Scientist: How does a small helical binder grip the side of a beta sandwich, where greasy patches lie among polar groups that give up water only at a cost? The target is a fibronectin type-III domain-containing protein from Kribbella: MAAVVVGALAVVNRKDQSDHQPISGSTPSPASTPALVVKLQPPADHSTYVELTWTGPPDVNYAVVVAQVGKPADLKLVYKRTKYKVAVVPGVQYCFAVQATDGINTTETDPRPVRDAQCAH

The starting minibinder has 70 residues: PTAKELLRQIFKITSIYFRNRQENGNPELERELKRALKMLLKRYREVMKNNPEEFFDADDDDDFEEEEEQ

In silico complex, binder last:
Amino acid sequence: MAAVVVGALAVVNRKDQSDHQPISGSTPSPASTPALVVKLQPPADHSTYVELTWTGPPDVNYAVVVAQVGKPADLKLVYKRTKYKVAVVPGVQYCFAVQATDGINTTETDPRPVRDAQCAH
Amino acid sequence: PTAKELLRQIFKITSIYFRNRQENGNPELERELKRALKMLLKRYREVMKNNPEEFFDADDDDDFEEEEEQ
């Protein structure tokens, strides 16, 4: 009879290495891991939708952050895509950002406005 | 939890982390959020080991289909 290997028991007395990952927007990283650098292009506003395009590493999962000023942000998981259309209310101001993860780190771009929105930095 | 659910959680916590840094700068919350992110990322990597990468290559899960009215 095979013994059950319980991998849920973690060594609780070992604190993780406090490697605080800096918020990376434009800070270059050391070359020990590929930099997780994402650049969001200026959003293309089509009145009832906004087309977002970004560049970033291949084989990385992305999410789009959609924020109307003064409201909680909404999150859209877009997986490996580097382009996404967001349905919007015409005439309403929005800010967009893109998040990425390679399974090791996460990052978020600076926000980009449409319709003269003022986005938090 | 599935890989998709973990990704959603990772991105949700990422959003909270950056908003906290921009607005409040609460260092205790920042530390908790970093810890949560590390745990979620580790769990995600474990799930991906058990669930071959073929799911990502044959990715057909678009929420982009127009499901209006029908």

Colleague: It has to cover the greasy patches while giving buried polar groups new partners. Every structure and outcome here is computed, with nothing measured. At the start, the binder's first helix lays Leu7, Phe11, Thr14 and Phe18 across the target's strands. Its second helix meets the target's loop from Gly103 to Asn105, and an acidic tail follows.

Scientist: What do the swaps R8Q and R21D, both in the binder's first helix, do?

Colleague: They are predicted to impair binding severely. Arg8 only grazes target Leu75, whereas Gln8 rests on target Leu77, and position 21 has no steady contact either way. The binder shifts, and its Gln22 loses a hydrogen bond to the backbone of target His121. The local contacts don't explain so large a loss.

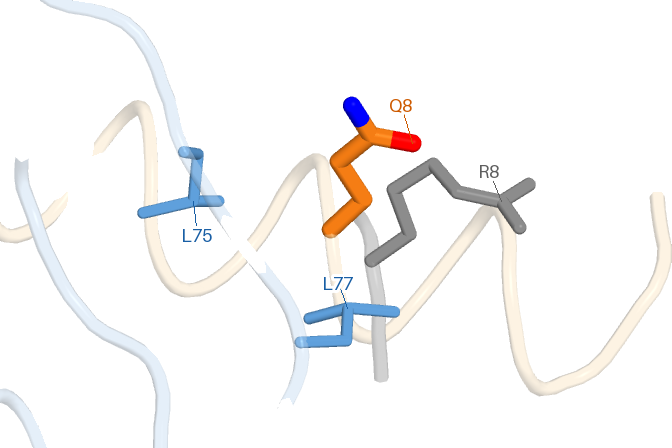
R8Q near target Leu75 and Leu77, with the old side chain gray, the new one orange and target residues blue. Throughout, dashed lines are the polar contacts of just the one model drawn; the description keeps to bonds found in a majority of the models.

Scientist: And R19K with L41D, one in each helix?

Colleague: This mutant is expected to be a weaker binder. Leu41 covers target Gly103, Ile104 and Asn105, while Asp41 reaches only Gly103. A short, charged side chain is probably a poor cover for that loop. Lys19 also gives up a faint touch on target Ala73, so the blame can't be assigned cleanly.

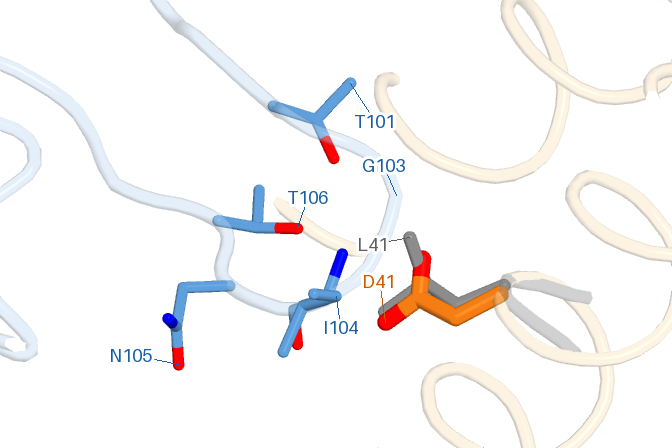
L41D beside target Thr101 and the stretch from Gly103 to Thr106.

Scientist: How about L7F in the first helix and F64S in the tail?

Colleague: The modelled interface deteriorates. Phe7 keeps leucine's contacts with target Asn61 and Tyr79 and adds Thr101, but Ser64 loses the phenylalanine's hold on target Lys85. The binder moves, and either the added bulk or the lost tail contact could be responsible.

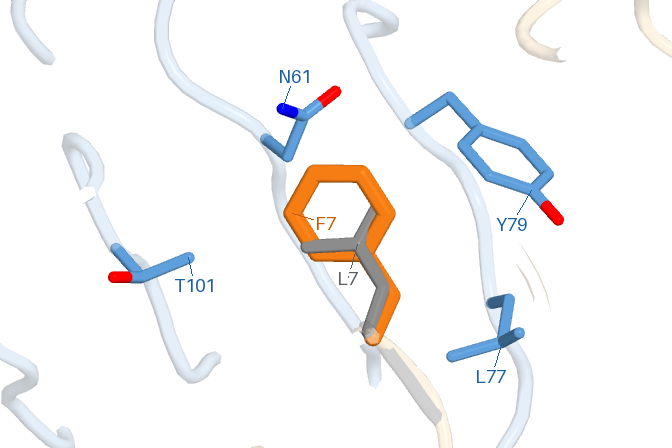
L7F among target Asn61, Leu77, Tyr79 and Thr101.

Scientist: What happens with E53G and D60P, both in the tail?

Colleague: They are predicted to improve binding. Neither acidic residue has a steady contact, nor does Gly53, but Pro60 settles against target Val78, Arg81 and Tyr84. In the new pose, binder Ala58 meets target Tyr79, and binder Asp61 forms a backbone-to-backbone hydrogen bond with target Leu77. Proline's nonpolar ring and restricted backbone may help seat the tail, with glycine perhaps easing the approach. This mutant becomes the parent sequence.

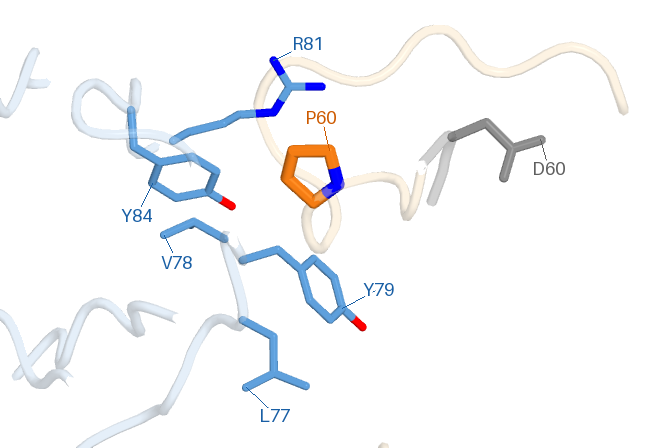
D60P near target Val78, Arg81 and Tyr84, with the old binder laid onto the new pose.

Scientist: What if that parent takes K4R in the first helix, plus D61V and D62F in the tail?

Colleague: The combination is expected to reduce affinity. Arg4 trades lysine's contact with target Leu77 for a hydrogen bond to Tyr79. Val61 touches target Tyr79, and Phe62 leans on target Tyr84, but Asp61's hydrogen bonds to Leu77 and Tyr84 disappear. The added greasy contacts may not repay the lost polar ones.

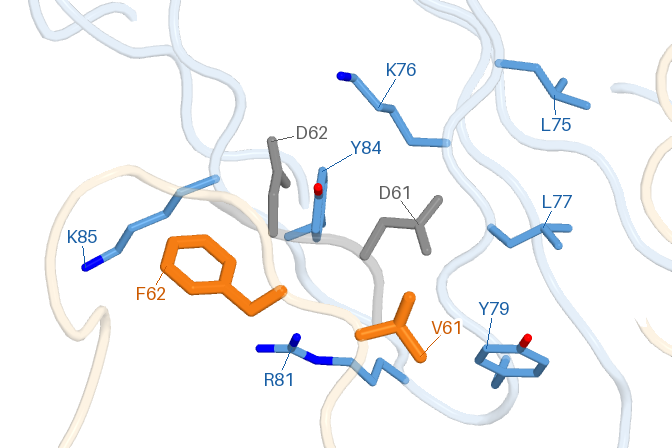
D61V and D62F near target Lys76, Leu77, Tyr79 and Tyr84.

Scientist: Suppose L7F is paired with F55L in the tail?

Colleague: That mutant underperforms in silico by a wide margin. Phe7 again adds target Thr101, and Leu55 still touches target Tyr79, while binder Gln22 loses its hydrogen bond to target His121. Both mutants with Phe7 lose that bond, so the ring may subtly displace the helix, though this swap never appears alone.

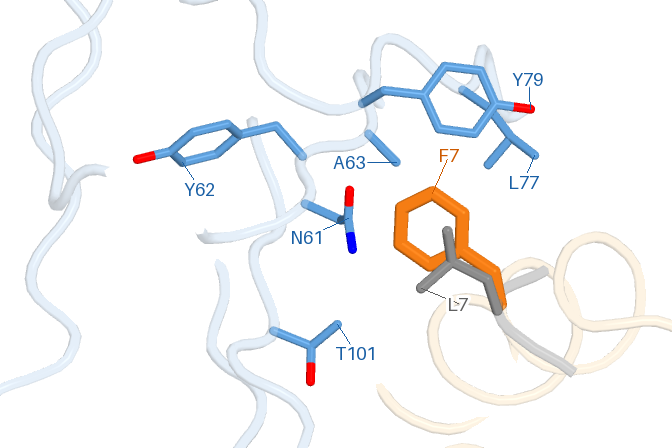
L7F with target Asn61, Leu77, Tyr79 and Thr101 around it.

Scientist: How does F18M in the first helix fare with F55G?

Colleague: The pair is predicted to impair binding. Phe18 spans target Thr107 and Glu108, whereas Met18 keeps only Glu108, and Gly55 has no side chain to offer target Tyr79. Binder Asp63 gains a salt bridge to target Arg81, apparently too little to offset losing two aromatic rings.

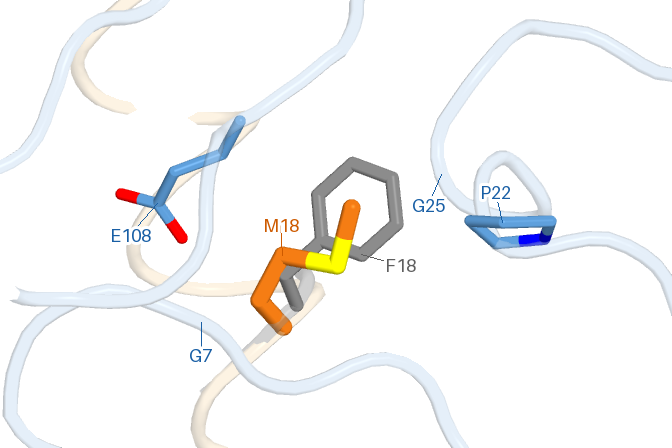
F18M near target Glu108, with the old binder laid onto the new pose.

Scientist: And F11M, F18L and F55H together?

Colleague: The modelled interface deteriorates sharply. Phe11 sits at the heart of the site, against target Ala63, Leu75, Leu77 and the strand from Gln99 to Thr101. Met11 keeps these but loses target Asn61. Leu18 lets go of target Thr107, and His55 leaves target Tyr79. Flat rings plausibly fill the two helix sites better than these replacements, but three simultaneous swaps blur the cause.

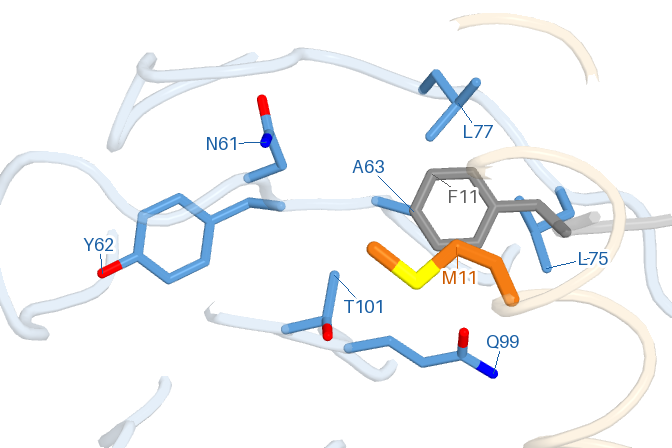
F11M amid target Asn61, Ala63, Leu75, Leu77, Gln99 and Thr101.

Scientist: What about S15T and F18Y in the first helix, along with F55L?

Colleague: They are expected to enhance affinity. Ser15 only brushes target Gln99 and Glu108, but Thr15 hydrogen-bonds to Gln99. Tyr18 preserves the ring's contact with target Thr107 and Glu108, and Leu55 has just a light touch on target Tyr79. The new bond and retained ring offer a plausible explanation. All three swaps enter the parent sequence, which also suggests that Leu55 alone didn't cause the earlier loss alongside Phe7.

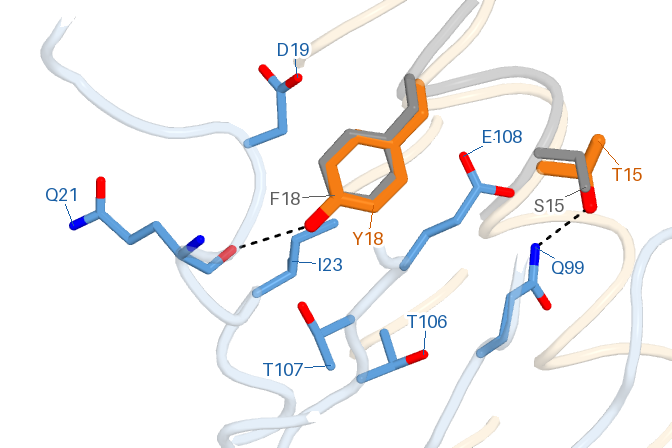
F18Y and S15T near target Gln99, Thr106, Thr107 and Glu108.

Scientist: What comes of N50R in the second helix with D61G?

Colleague: A weaker binder is expected. Position 50 has no steady partner before or after. Asp61 lies against target Lys76 and hydrogen-bonds to Leu77 and Tyr84, and Gly61 keeps none of this. Glycine can still make backbone bonds, so its flexibility may be what loosens the tail here.

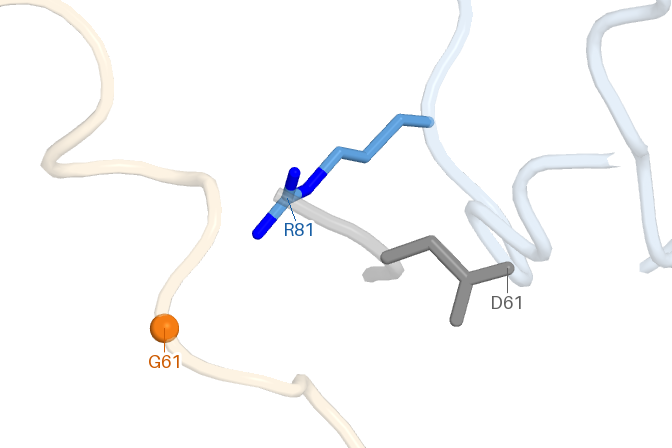
D61G with target Arg81, the old binder laid onto the new pose.

Scientist: How about I13T in the first helix, with A58L and F64D in the tail?

Colleague: Predicted binding is essentially unchanged, so the parent sequence stays. Position 13 remains off the interface, and Leu58 touches target Tyr79 as alanine does. Asp64 exchanges phenylalanine's contacts with target Tyr49, Lys85 and Ala87 for a salt bridge to Lys76. The tail seems to have alternative resting places of similar worth.

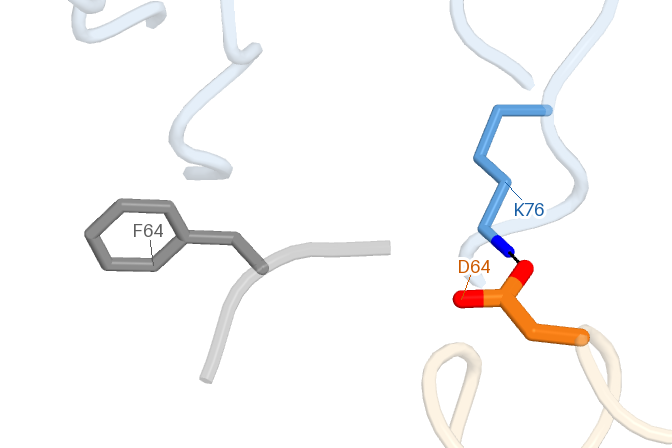
F64D and target Lys76, with the old binder laid onto the new pose.

Scientist: And I10K with Y17V, both in the first helix?

Colleague: They are predicted to impair binding drastically, and the binder can no longer be placed with confidence. In the parent sequence, Ile10 just skims target Thr106 and Tyr17 has no steady target contact. They might support the binder's own fold, since lysine adds charge and valine favors helices poorly, but the contacts can't establish that.

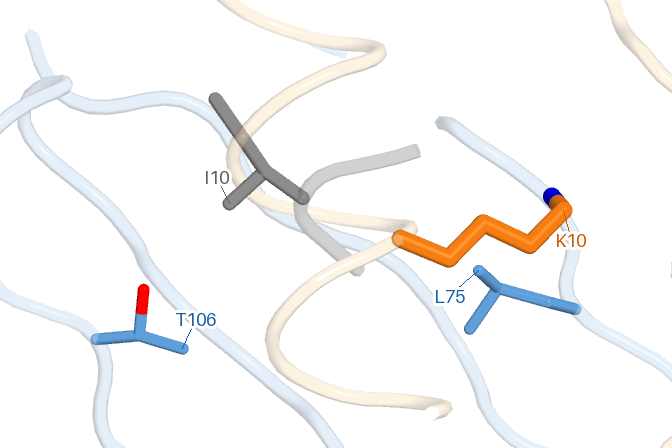
I10K with target Leu75 and Thr106.

Scientist: What do Q22A in the first helix and A58L and D59E in the tail do?

Colleague: The mutant performs about as well as its parent in silico and isn't kept. Ala22 retains glutamine's contact with target His121 but loses Ala120. Leu58 stays on target Tyr79, and Glu59, like aspartate, engages the target only faintly. These peripheral positions appear tolerant.

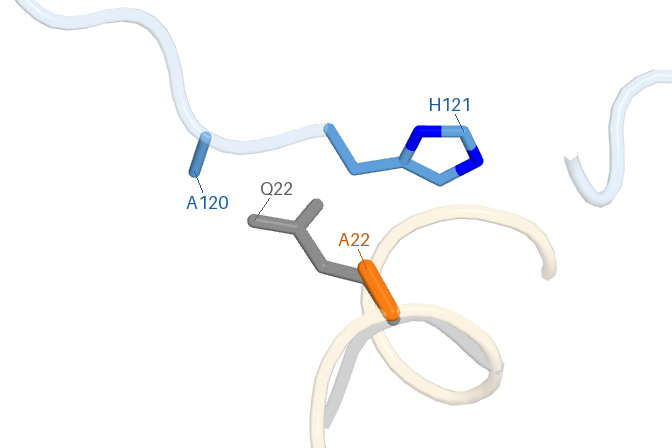
Q22A beside target Ala120 and His121.

Scientist: What about R8V in the first helix and L41H in the second?

Colleague: This mutant outperforms the parent sequence in silico and replaces it. Leu41 here touches target Gly103 and Asn105. His41 extends that to Ile104 and Thr106, and hydrogen-bonds to target Thr101 and the backbone of Ile104. Its ring can both cover the loop and satisfy polar groups, which may be why it suits a place where aspartate makes little contact. Val8 has a lighter hold on target Leu77 than arginine. In the tail, Asp59 gains a salt bridge to target Arg81, while Asp61 loses its backbone pairing with target Leu77.

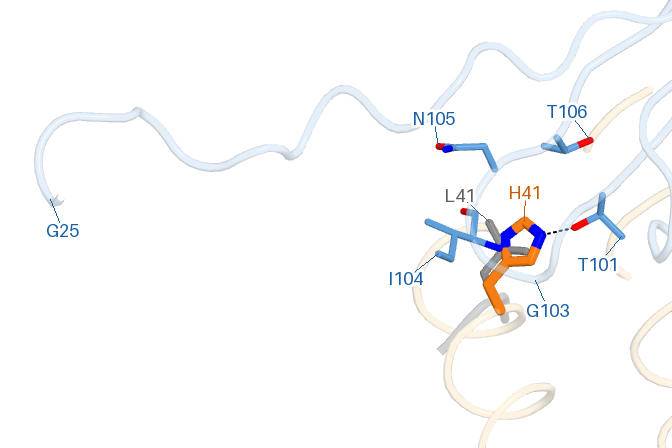
L41H against target Thr101 and the stretch from Gly103 to Thr106.

Scientist: How does T14V in the first helix do with A58L and D61G?

Colleague: The swaps are expected to reduce affinity. Val14 has threonine's shape and still touches target Gln99 and Thr106, but lacks the hydroxyl that bonds to Thr106. Leu58 keeps target Tyr79, and Gly61 gains a backbone bond to target Tyr84. Binder Tyr18, Leu37 and His41 each lose a contact. The missing hydroxyl is a reasonable suspect, although Gly61 also appears in an earlier mutant predicted to be weaker.

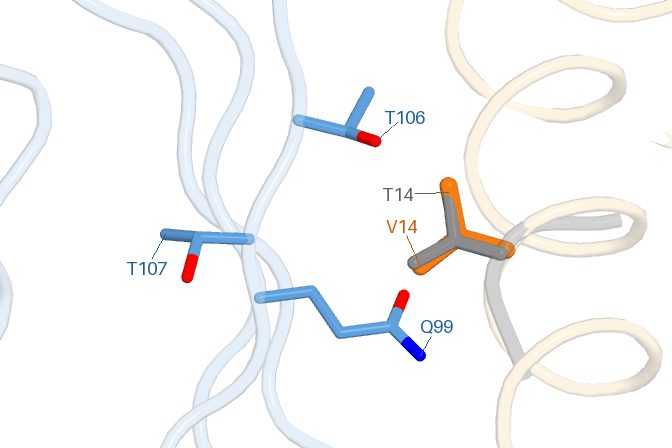
T14V near target Gln99, Thr106 and Thr107.

Scientist: And the reversal V8R, with F56D in the tail?

Colleague: The modelled interface holds roughly level, and the parent sequence stands. Arg8 regains its contact with target Leu77, position 56 has no steady partner either way, and binder Asp59 loses its salt bridge. Since restoring arginine makes little apparent difference, His41 is the likelier source of the earlier gain, though F56D clouds the comparison.

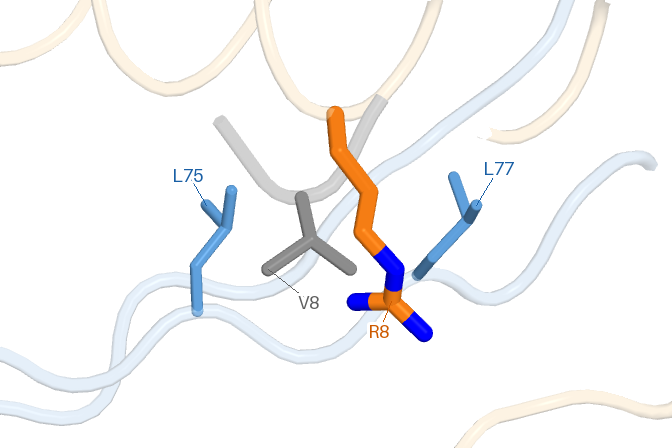
V8R near target Leu75 and Leu77.

Scientist: Which design comes out best overall?

Colleague: The one carrying R8V, S15T, F18Y, L41H, E53G, F55L and D60P. It is predicted to bind far better than the start, with a confidently modelled interface: PTAKELLVQIFKITTIYYRNRQENGNPELERELKRALKMLHKRYREVMKNNPGELFDADPDDDFEEEEEQ

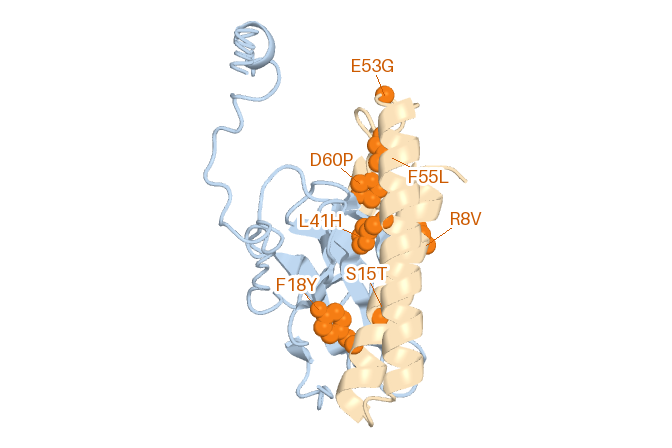
The whole final complex, with the target pale blue, the binder pale orange and side chains that differ from the start as orange spheres.

Scientist: So what does this target want from a binder?

Colleague: The predictions favor a first helix with leucine at 7, phenylalanine at 11 on the central patch, and an aromatic ring at 18 over target Thr107 and Glu108. Threonines at 14 and 15 supply hydrogen bonds to target Thr106 and Gln99. On the second helix, they favor histidine at 41, with Tyr44 and Arg45 bonding to target Asn61 and Gly103. In the tail, they favor proline at 60 against target Val78, Arg81 and Tyr84.

They argue against phenylalanine at 7, nonaromatic replacements at 11 and 18, valine at 14, aspartate at 41, glycine or valine at 61, and changing Ile10 and Tyr17 together. Every swap comes in company with others, so each preference remains an inference.